Designing a minibinder against the copper chaperone PCu(A)C

The target is the copper chaperone PCu(A)C from Chitinibacteraceae.

Target sequence: MLKKCFISAALLCLSVLSFAHEYTVGELQIKHPWARASASGASNAGAFMVINSASDDQLVQVSGEIANKVEIHEMKMVDGVMKMRQISALPLAAGSETKLAPGTYHIMLMGLKQPLKEGEKFPLTLTFAKAGVVTVQVKIEAMTYQASSTAHAAH

Starting binder sequence: DEELEKLYEKYYQRLKAKMKAQGKNPDMVMLELMERDGKPKYIVAYGDTAIIFDKEQFEKYLDEQ

In silico complex, binder last:
Amino acid sequence: MLKKCFISAALLCLSVLSFAHEYTVGELQIKHPWARASASGASNAGAFMVINSASDDQLVQVSGEIANKVEIHEMKMVDGVMKMRQISALPLAAGSETKLAPGTYHIMLMGLKQPLKEGEKFPLTLTFAKAGVVTVQVKIEAMTYQASSTAHAAH
Amino acid sequence: DEELEKLYEKYYQRLKAKMKAQGKNPDMVMLELMERDGKPKYIVAYGDTAIIFDKEQFEKYLDEQ
Repeated sequence: MLKKCFISAALLCLSVLSFAHEYTVGELQIKHPWARASASGASNAGAFMVINSASDDQLVQVSGEIANKVEIHEMKMVDGVMKMRQISALPLAAGSETKLAPGTYHIMLMGLKQPLKEGEKFPLTLTFAKAGVVTVQVKIEAMTYQASSTAHAAH
Repeated sequence: DEELEKLYEKYYQRLKAKMKAQGKNPDMVMLELMERDGKPKYIVAYGDTAIIFDKEQFEKYLDEQ
């Protein structure tokens, strides 16, 4: 009994230690919402995260007070030119990981109301077609932060 | 790291100055970092278009009028 409670508490503690960078809503898991600290006078910024979904869903809206306008954007090569456009919904395929990362998909923060300062956080509210609504805290990382490369390079 | 942040800040300000000199709105330009094959890349986005540079290409781009 006590060992099972301790193991359960240890697993919950791992989940609690991860909660700052991980969110669960319905059948979705949202990992590591982040943005870079903004350069002086920057009026736009990107926000990024990783979304796992056990079933098909869509991210259909993102909102937040950090900027005048918040949009879901896709970067895509068209005829040898990288195009960036707003999309109305981001498909989340069942059993798949969807990365919002520089060069792919991102949340565009247009008309920042304040500079993004390293070490601070700001909320974004995500609306999913099936899972519903969740508010995540976006961690503001260093201006030169690299999510996956920083993890590999640290060794 | 502080040196890299100073460099990024300098690049961004040069990019804004370049946009202004071209008659573009400097507040609409975005500079994003990414890594590909262990090398840094610089994404310059303006309007519906983005260009991906390596460091040498980006410095050359910033030096052009």

Every structure and every effect on binding here is a computed prediction, not a measurement.

Round 1 makes four mutations in the binder: E5Y, E32D, T49F and A50M. In the first helix, E5 rests on target M143, near the like charge of E118. On the strands, E32 forms a salt bridge with target R36, T49 grazes target V81 to M84, and A50 lies against target M82, their backbones hydrogen-bonded. The binding prediction is a large loss. The variant cannot be placed reliably on the target, so no contact explains the result.

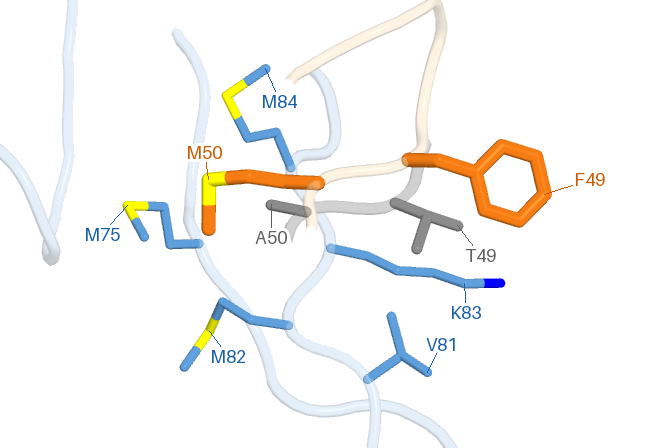
Binder mutations A50M and T49F near target M75 and V81 to M84, with old side chains gray, new ones orange and target residues blue. Only one of the repeated predictions is pictured each time, with dashes for its possible hydrogen bonds; a bond that most other predictions lack is treated as absent in the text.

Round 2 tries D27P in a binder loop, where D27 makes a backbone hydrogen bond to target S43. The variant is predicted to bind worse, and its position is uncertain. Proline restricts the backbone and lacks an amide hydrogen, either of which may disturb this loop.

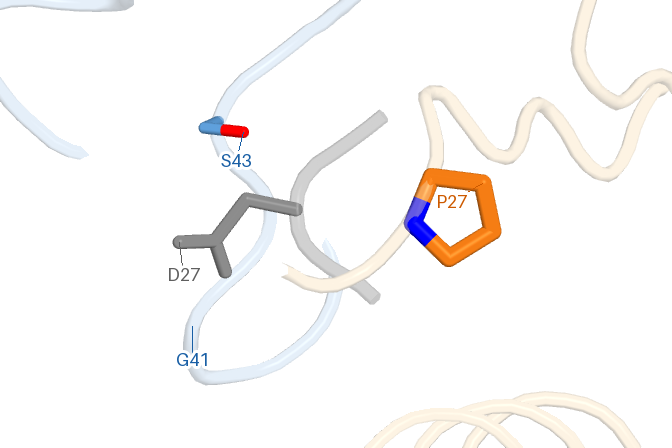
Binder D27P near target G41 and S43, with the variant laid onto the earlier design's pose.

Round 3 tries Y12F in the first helix, where the tyrosine lies against target A39 and A42. This variant is a keeper, predicted to bind better. F12 covers the same alanines, and binder Y8 gains contact with target T144. These small nonpolar side chains probably suit a ring with no hydroxyl to accommodate.

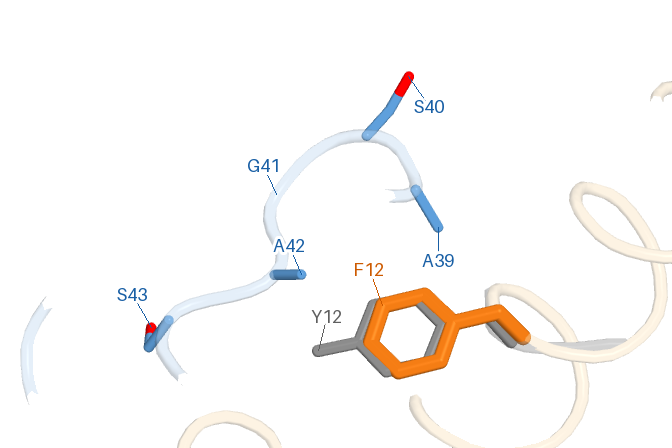
Binder Y12F beside the target loop from A39 to S43.

Round 4 combines Y8F, E32F, D48N and T49S. Y8 touches target M143 and T144, E32 pairs with target R36, the loop residue D48 pairs with target K83, and T49 makes only glancing contact. The modelled complex seems more loosely bound. Both salt bridges disappear and F8 loses target T144, although F32 settles against target F48, M75 and H106. The new packing may not repay those losses, but the blame cannot be divided.

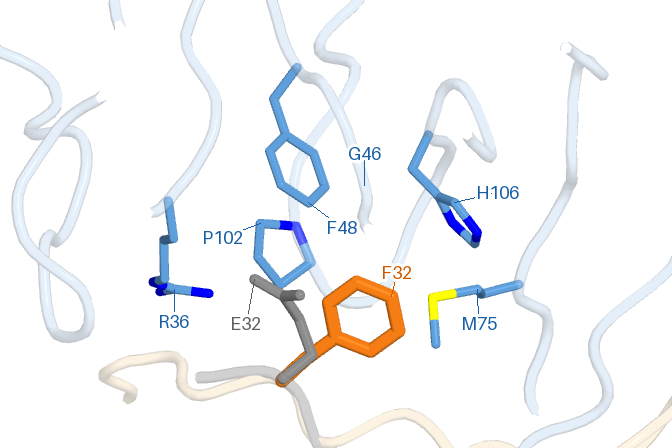
Binder E32F among target R36, F48, M75, P102 and H106.

Round 5 makes L4H, E9L and D27T. L4 brushes target T144 and D27 brushes the target loop around S43, while E9 sits against target A39 and hydrogen-bonds to both the backbone and side chain of S40. Relative to the best design so far, the predicted association weakens greatly, and no reliable complex emerges. Leucine cannot make the side-chain hydrogen bonds of E9, which is one plausible cause.

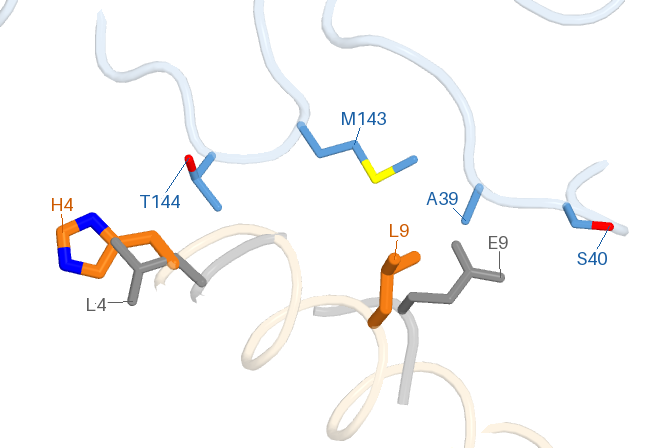
Binder E9L and L4H with target A39, S40, M143 and T144.

Round 6 makes L4I, E5F and E35D. L4 is at the edge of target T144, E5 is near target E118, and E35, on the first strand, hydrogen-bonds to target S148. The set is likely a setback for predicted binding. I4 now meets target T144 and D35 engages target Q146, but F5 finds little to touch, and binder Y8 and L33 both lose T144. Removing a charge repulsion is apparently not enough to offset the other changes.

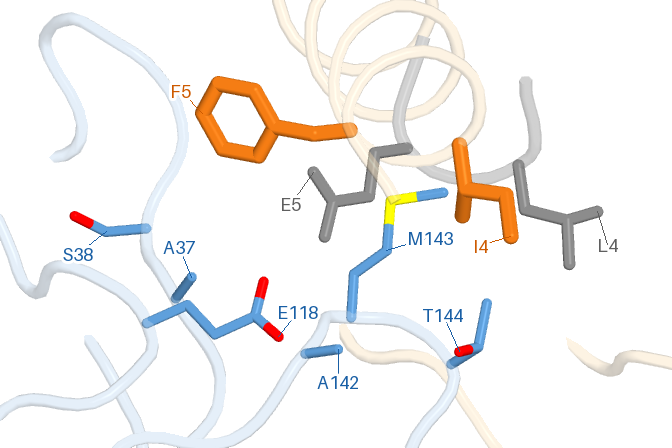
Binder E5F and L4I near target E118, M143 and T144.

Round 7 tries A50L alone, on the third strand, where alanine pairs its backbone with target M82 and touches that residue. The prediction is a loss of binding. Leucine keeps the hydrogen bond and also reaches target M75, K83 and M84, yet binder E32 loses its packing against target F48 and P102, as binder L33 does against target R36. The larger side chain may act as a wedge, shifting another part of the sheet.

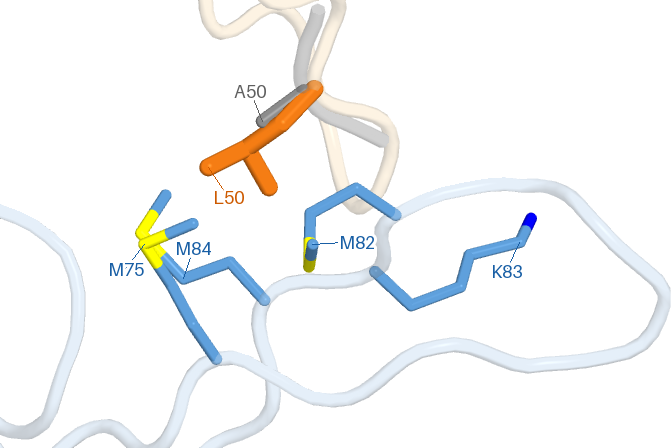
Binder A50L with target M75, M82, K83 and M84.

Round 8 tries D48E. The aspartate has a salt bridge to target K83 and a backbone hydrogen bond to target M84. The variant is expected to bind better and is carried forward. E48 keeps the backbone bond but loses the salt bridge, so that charge pair appears dispensable. The contacts do not explain the gain.

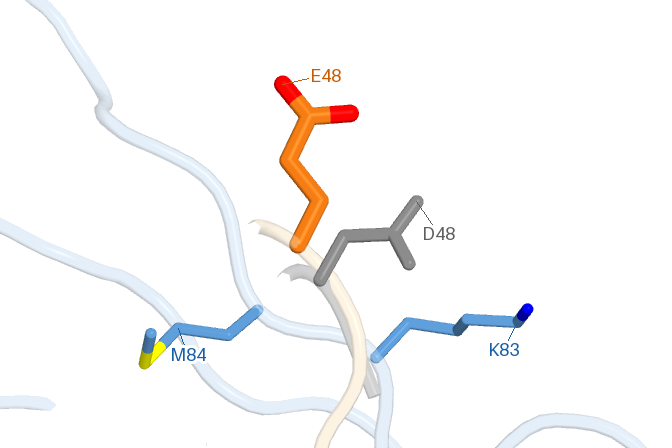
Binder D48E beside target K83 and M84.

Round 9 changes the first strand with E32F, E35M and R36K. E32 pairs with target R36 and touches target F48, E35 skims target Q146, S148 and T150, and the binder's own R36 has no stable contact. This variant is dropped, with far worse predicted binding. F32 again trades the salt bridge for nonpolar packing, M35 lies on target Q146, and binder I43 loses target P102. Suspicion falls on E32F, though it is not isolated here.

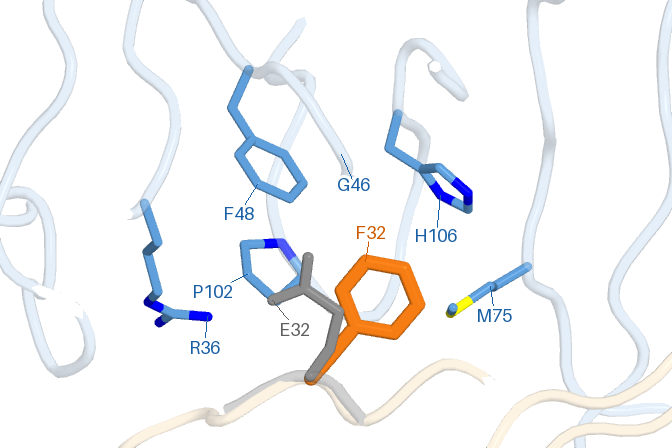
Binder E32F with target R36, F48, M75, P102 and H106.

Round 10 combines D1Q, A45W, E48L and A50V. D1 hardly reaches target T144, binder A45 on the second strand rests on target M84, and E48 and A50 pair their backbones with target M84 and M82. The complex seems far more loosely bound in the prediction, with no dependable arrangement. Extra bulk at binder positions 45 and 50 may keep the backbones from approaching each other.

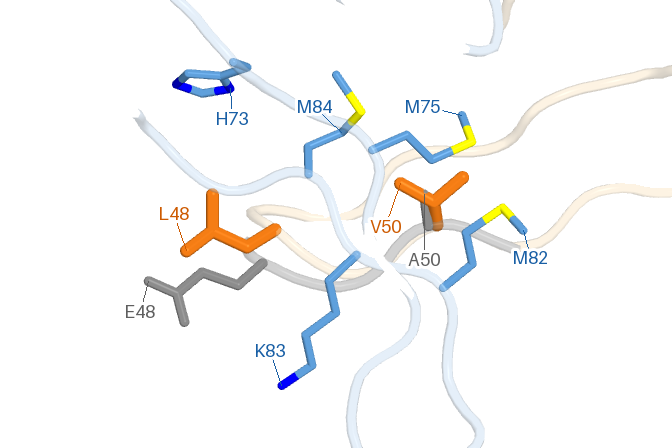
Binder A50V and E48L near target H73, M75 and M82 to M84.

Round 11 makes Y8F, E35K, E48S and I51V. Y8 touches target M143, E35 lies loosely by target Q146, E48 bonds to the backbone of target M84, and I51 has no lasting contact. Compared with the best design so far, the computed association weakens. F8 touches target M143 and T144, S48 retains the backbone bond, and K35 and V51 add nothing. These contacts offer no clear reason for the decline.

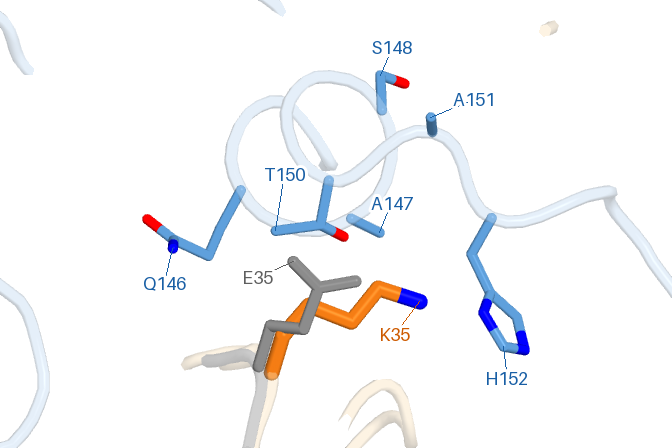
Binder E35K near target Q146, S148 and T150.

Round 12 makes L33A, E35D, R36L and E48Y. L33 has a backbone hydrogen bond to target R36 and leans on target T144. E35 grazes target Q146, binder R36 has no regular partner on the target, and E48 bonds to target M84. The set is likely a large setback for predicted binding. A33 keeps its hydrogen bond but loses T144, and D35 meets Q146. Y48 gives up the M84 bond, instead hydrogen-bonding to target E71 and touching target H73. Losing backbone pairing and leucine packing may outweigh the new contacts.

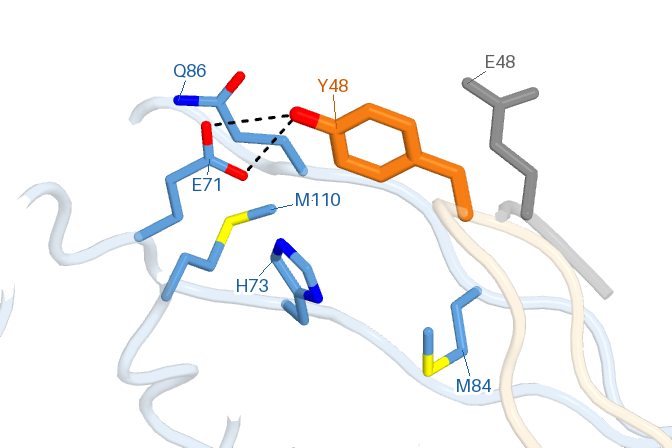
Binder E48Y with target E71, H73 and M84.

Round 13 combines E35M, P40L and T49N, one on each strand. E35 only skims the target around Q146, P40 has no stable contact, and T49 brushes target V81 to K83. The binding prediction is a gain, and all three are kept. M35 lies against target Q146 and makes a backbone hydrogen bond to it, L40 just reaches the same residue, and N49 hydrogen-bonds to target K83. Binder Y8 also picks up target A39. Firmer contacts at the margins probably help, though no single mutation can take the credit.

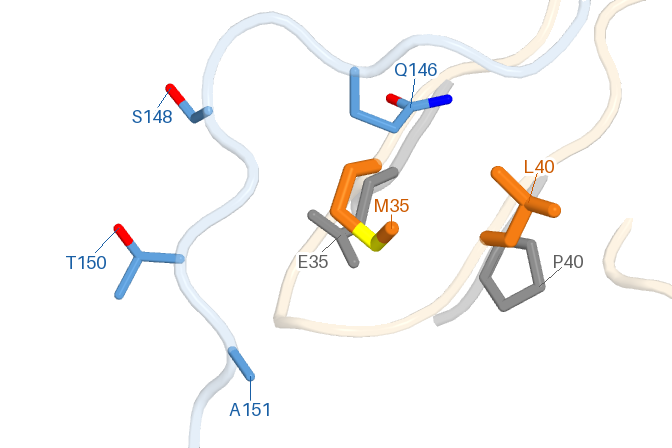
Binder E35M and P40L near target Q146, S148, T150 and A151.

Round 14 tries E32F alone, replacing the glutamate that pairs with target R36 and touches target F48. The variant is predicted to bind worse. The ring again contacts target F48, M75 and H106, but the salt bridge goes, binder M35 loses its hydrogen bond to target Q146, and binder I43 loses target P102. The site seems to prefer a charge partner for the arginine over more nonpolar surface, which fits rounds 4 and 9.

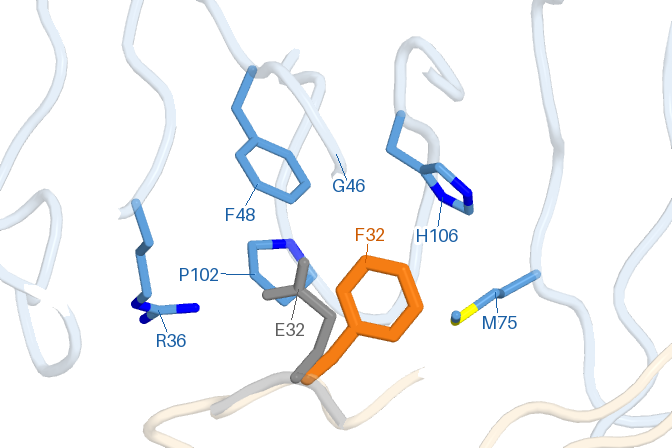
Binder E32F beside target R36, F48, M75, P102 and H106.

Round 15 makes K16Q, L33Y, G38N and E64S. K16, in the first helix, hydrogen-bonds to the backbone of target G41, and L33 contacts target R36 and T144. The loop residues G38 and E64 have no consistent contact. This variant is a keeper, with better predicted binding. Q16 preserves the G41 bond. Y33 leaves T144 and lies against target R36 while keeping its backbone bond there. Elsewhere contacts shift both ways: binder M30 gains target H106, for example, while binder E5 loses target M143. Aromatic rings pack well against arginine, so Y33 is a plausible but unproven contributor.

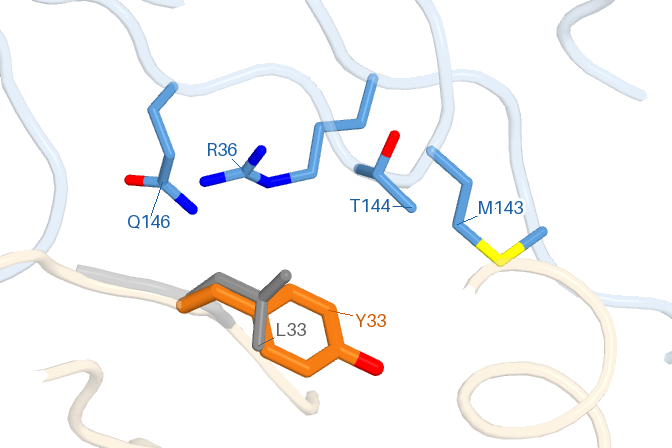
Binder L33Y with target R36, M143, T144 and Q146.

Round 16 makes L4I, F12Y, D27E and I52T. L4 touches target T144, F12 covers target A39 and A42, D27 has a backbone hydrogen bond to target N44, and I52, on the third strand, rests on target M82. The modelled complex seems much more loosely bound. The first three positions keep their partners, and E27 adds a bond to target S43, but T52 scarcely reaches M82 and binder I43 loses target P102. The restored hydroxyl at position 12 probably hurts, as round 3 suggests, and a small polar threonine may be a poor match for methionine.

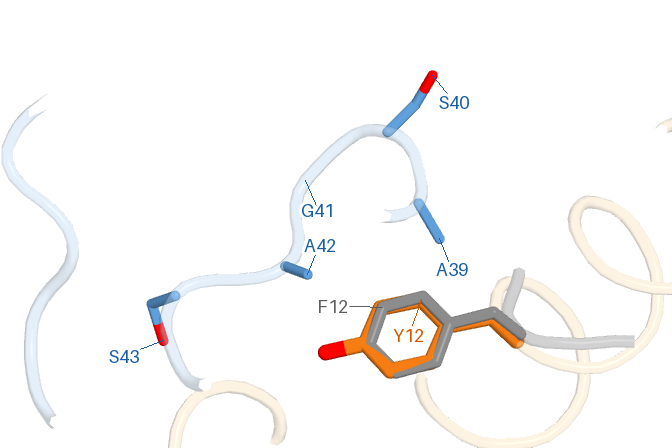
Binder F12Y beside the target loop from A39 to S43.

The best design overall comes from round 15 and is predicted to bind far better than the start. It carries Y12F, K16Q, L33Y, E35M, G38N, P40L, D48E, T49N and E64S.

Final binder sequence: DEELEKLYEKYFQRLQAKMKAQGKNPDMVMLEYMMRDNKLKYIVAYGENAIIFDKEQFEKYLDSQ

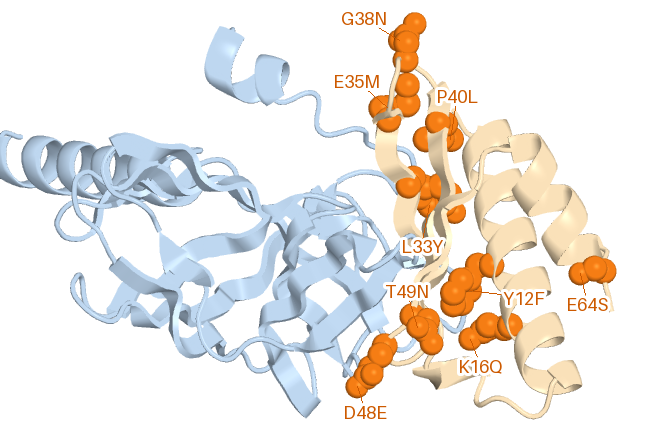
The final complex, with the target pale blue, the binder pale orange and side chains that differ from the start as orange spheres.

The predictions favor a binder that holds the target's loops with its helix and the target's strands with its sheet. On the helix, they favor phenylalanine over tyrosine at position 12, against target A39 and A42. The best design also keeps Y8 on target M143 and T144, and hydrogen-bonding side chains at 9 and 16 for target S40 and G41. On the first strand, they favor glutamate at 32 for target R36. Tyrosine at 33 and methionine at 35 fit well, although each was gained only alongside other mutations.

The target's methionines and P102 are met by nonpolar binder residues at 30, 34, 43, 45 and 52. Backbone pairing with target M82 and M84 goes best with alanine at binder position 50 and glutamate at 48, while N49 offers target K83 a polar partner. The predictions argue against proline at 27, phenylalanine at 32 and added bulk at 50, and, less certainly, against a large residue at 45, a nonpolar one at 9 or a polar one at 52. A side chain that adds contacts locally can still cost more elsewhere in the interface.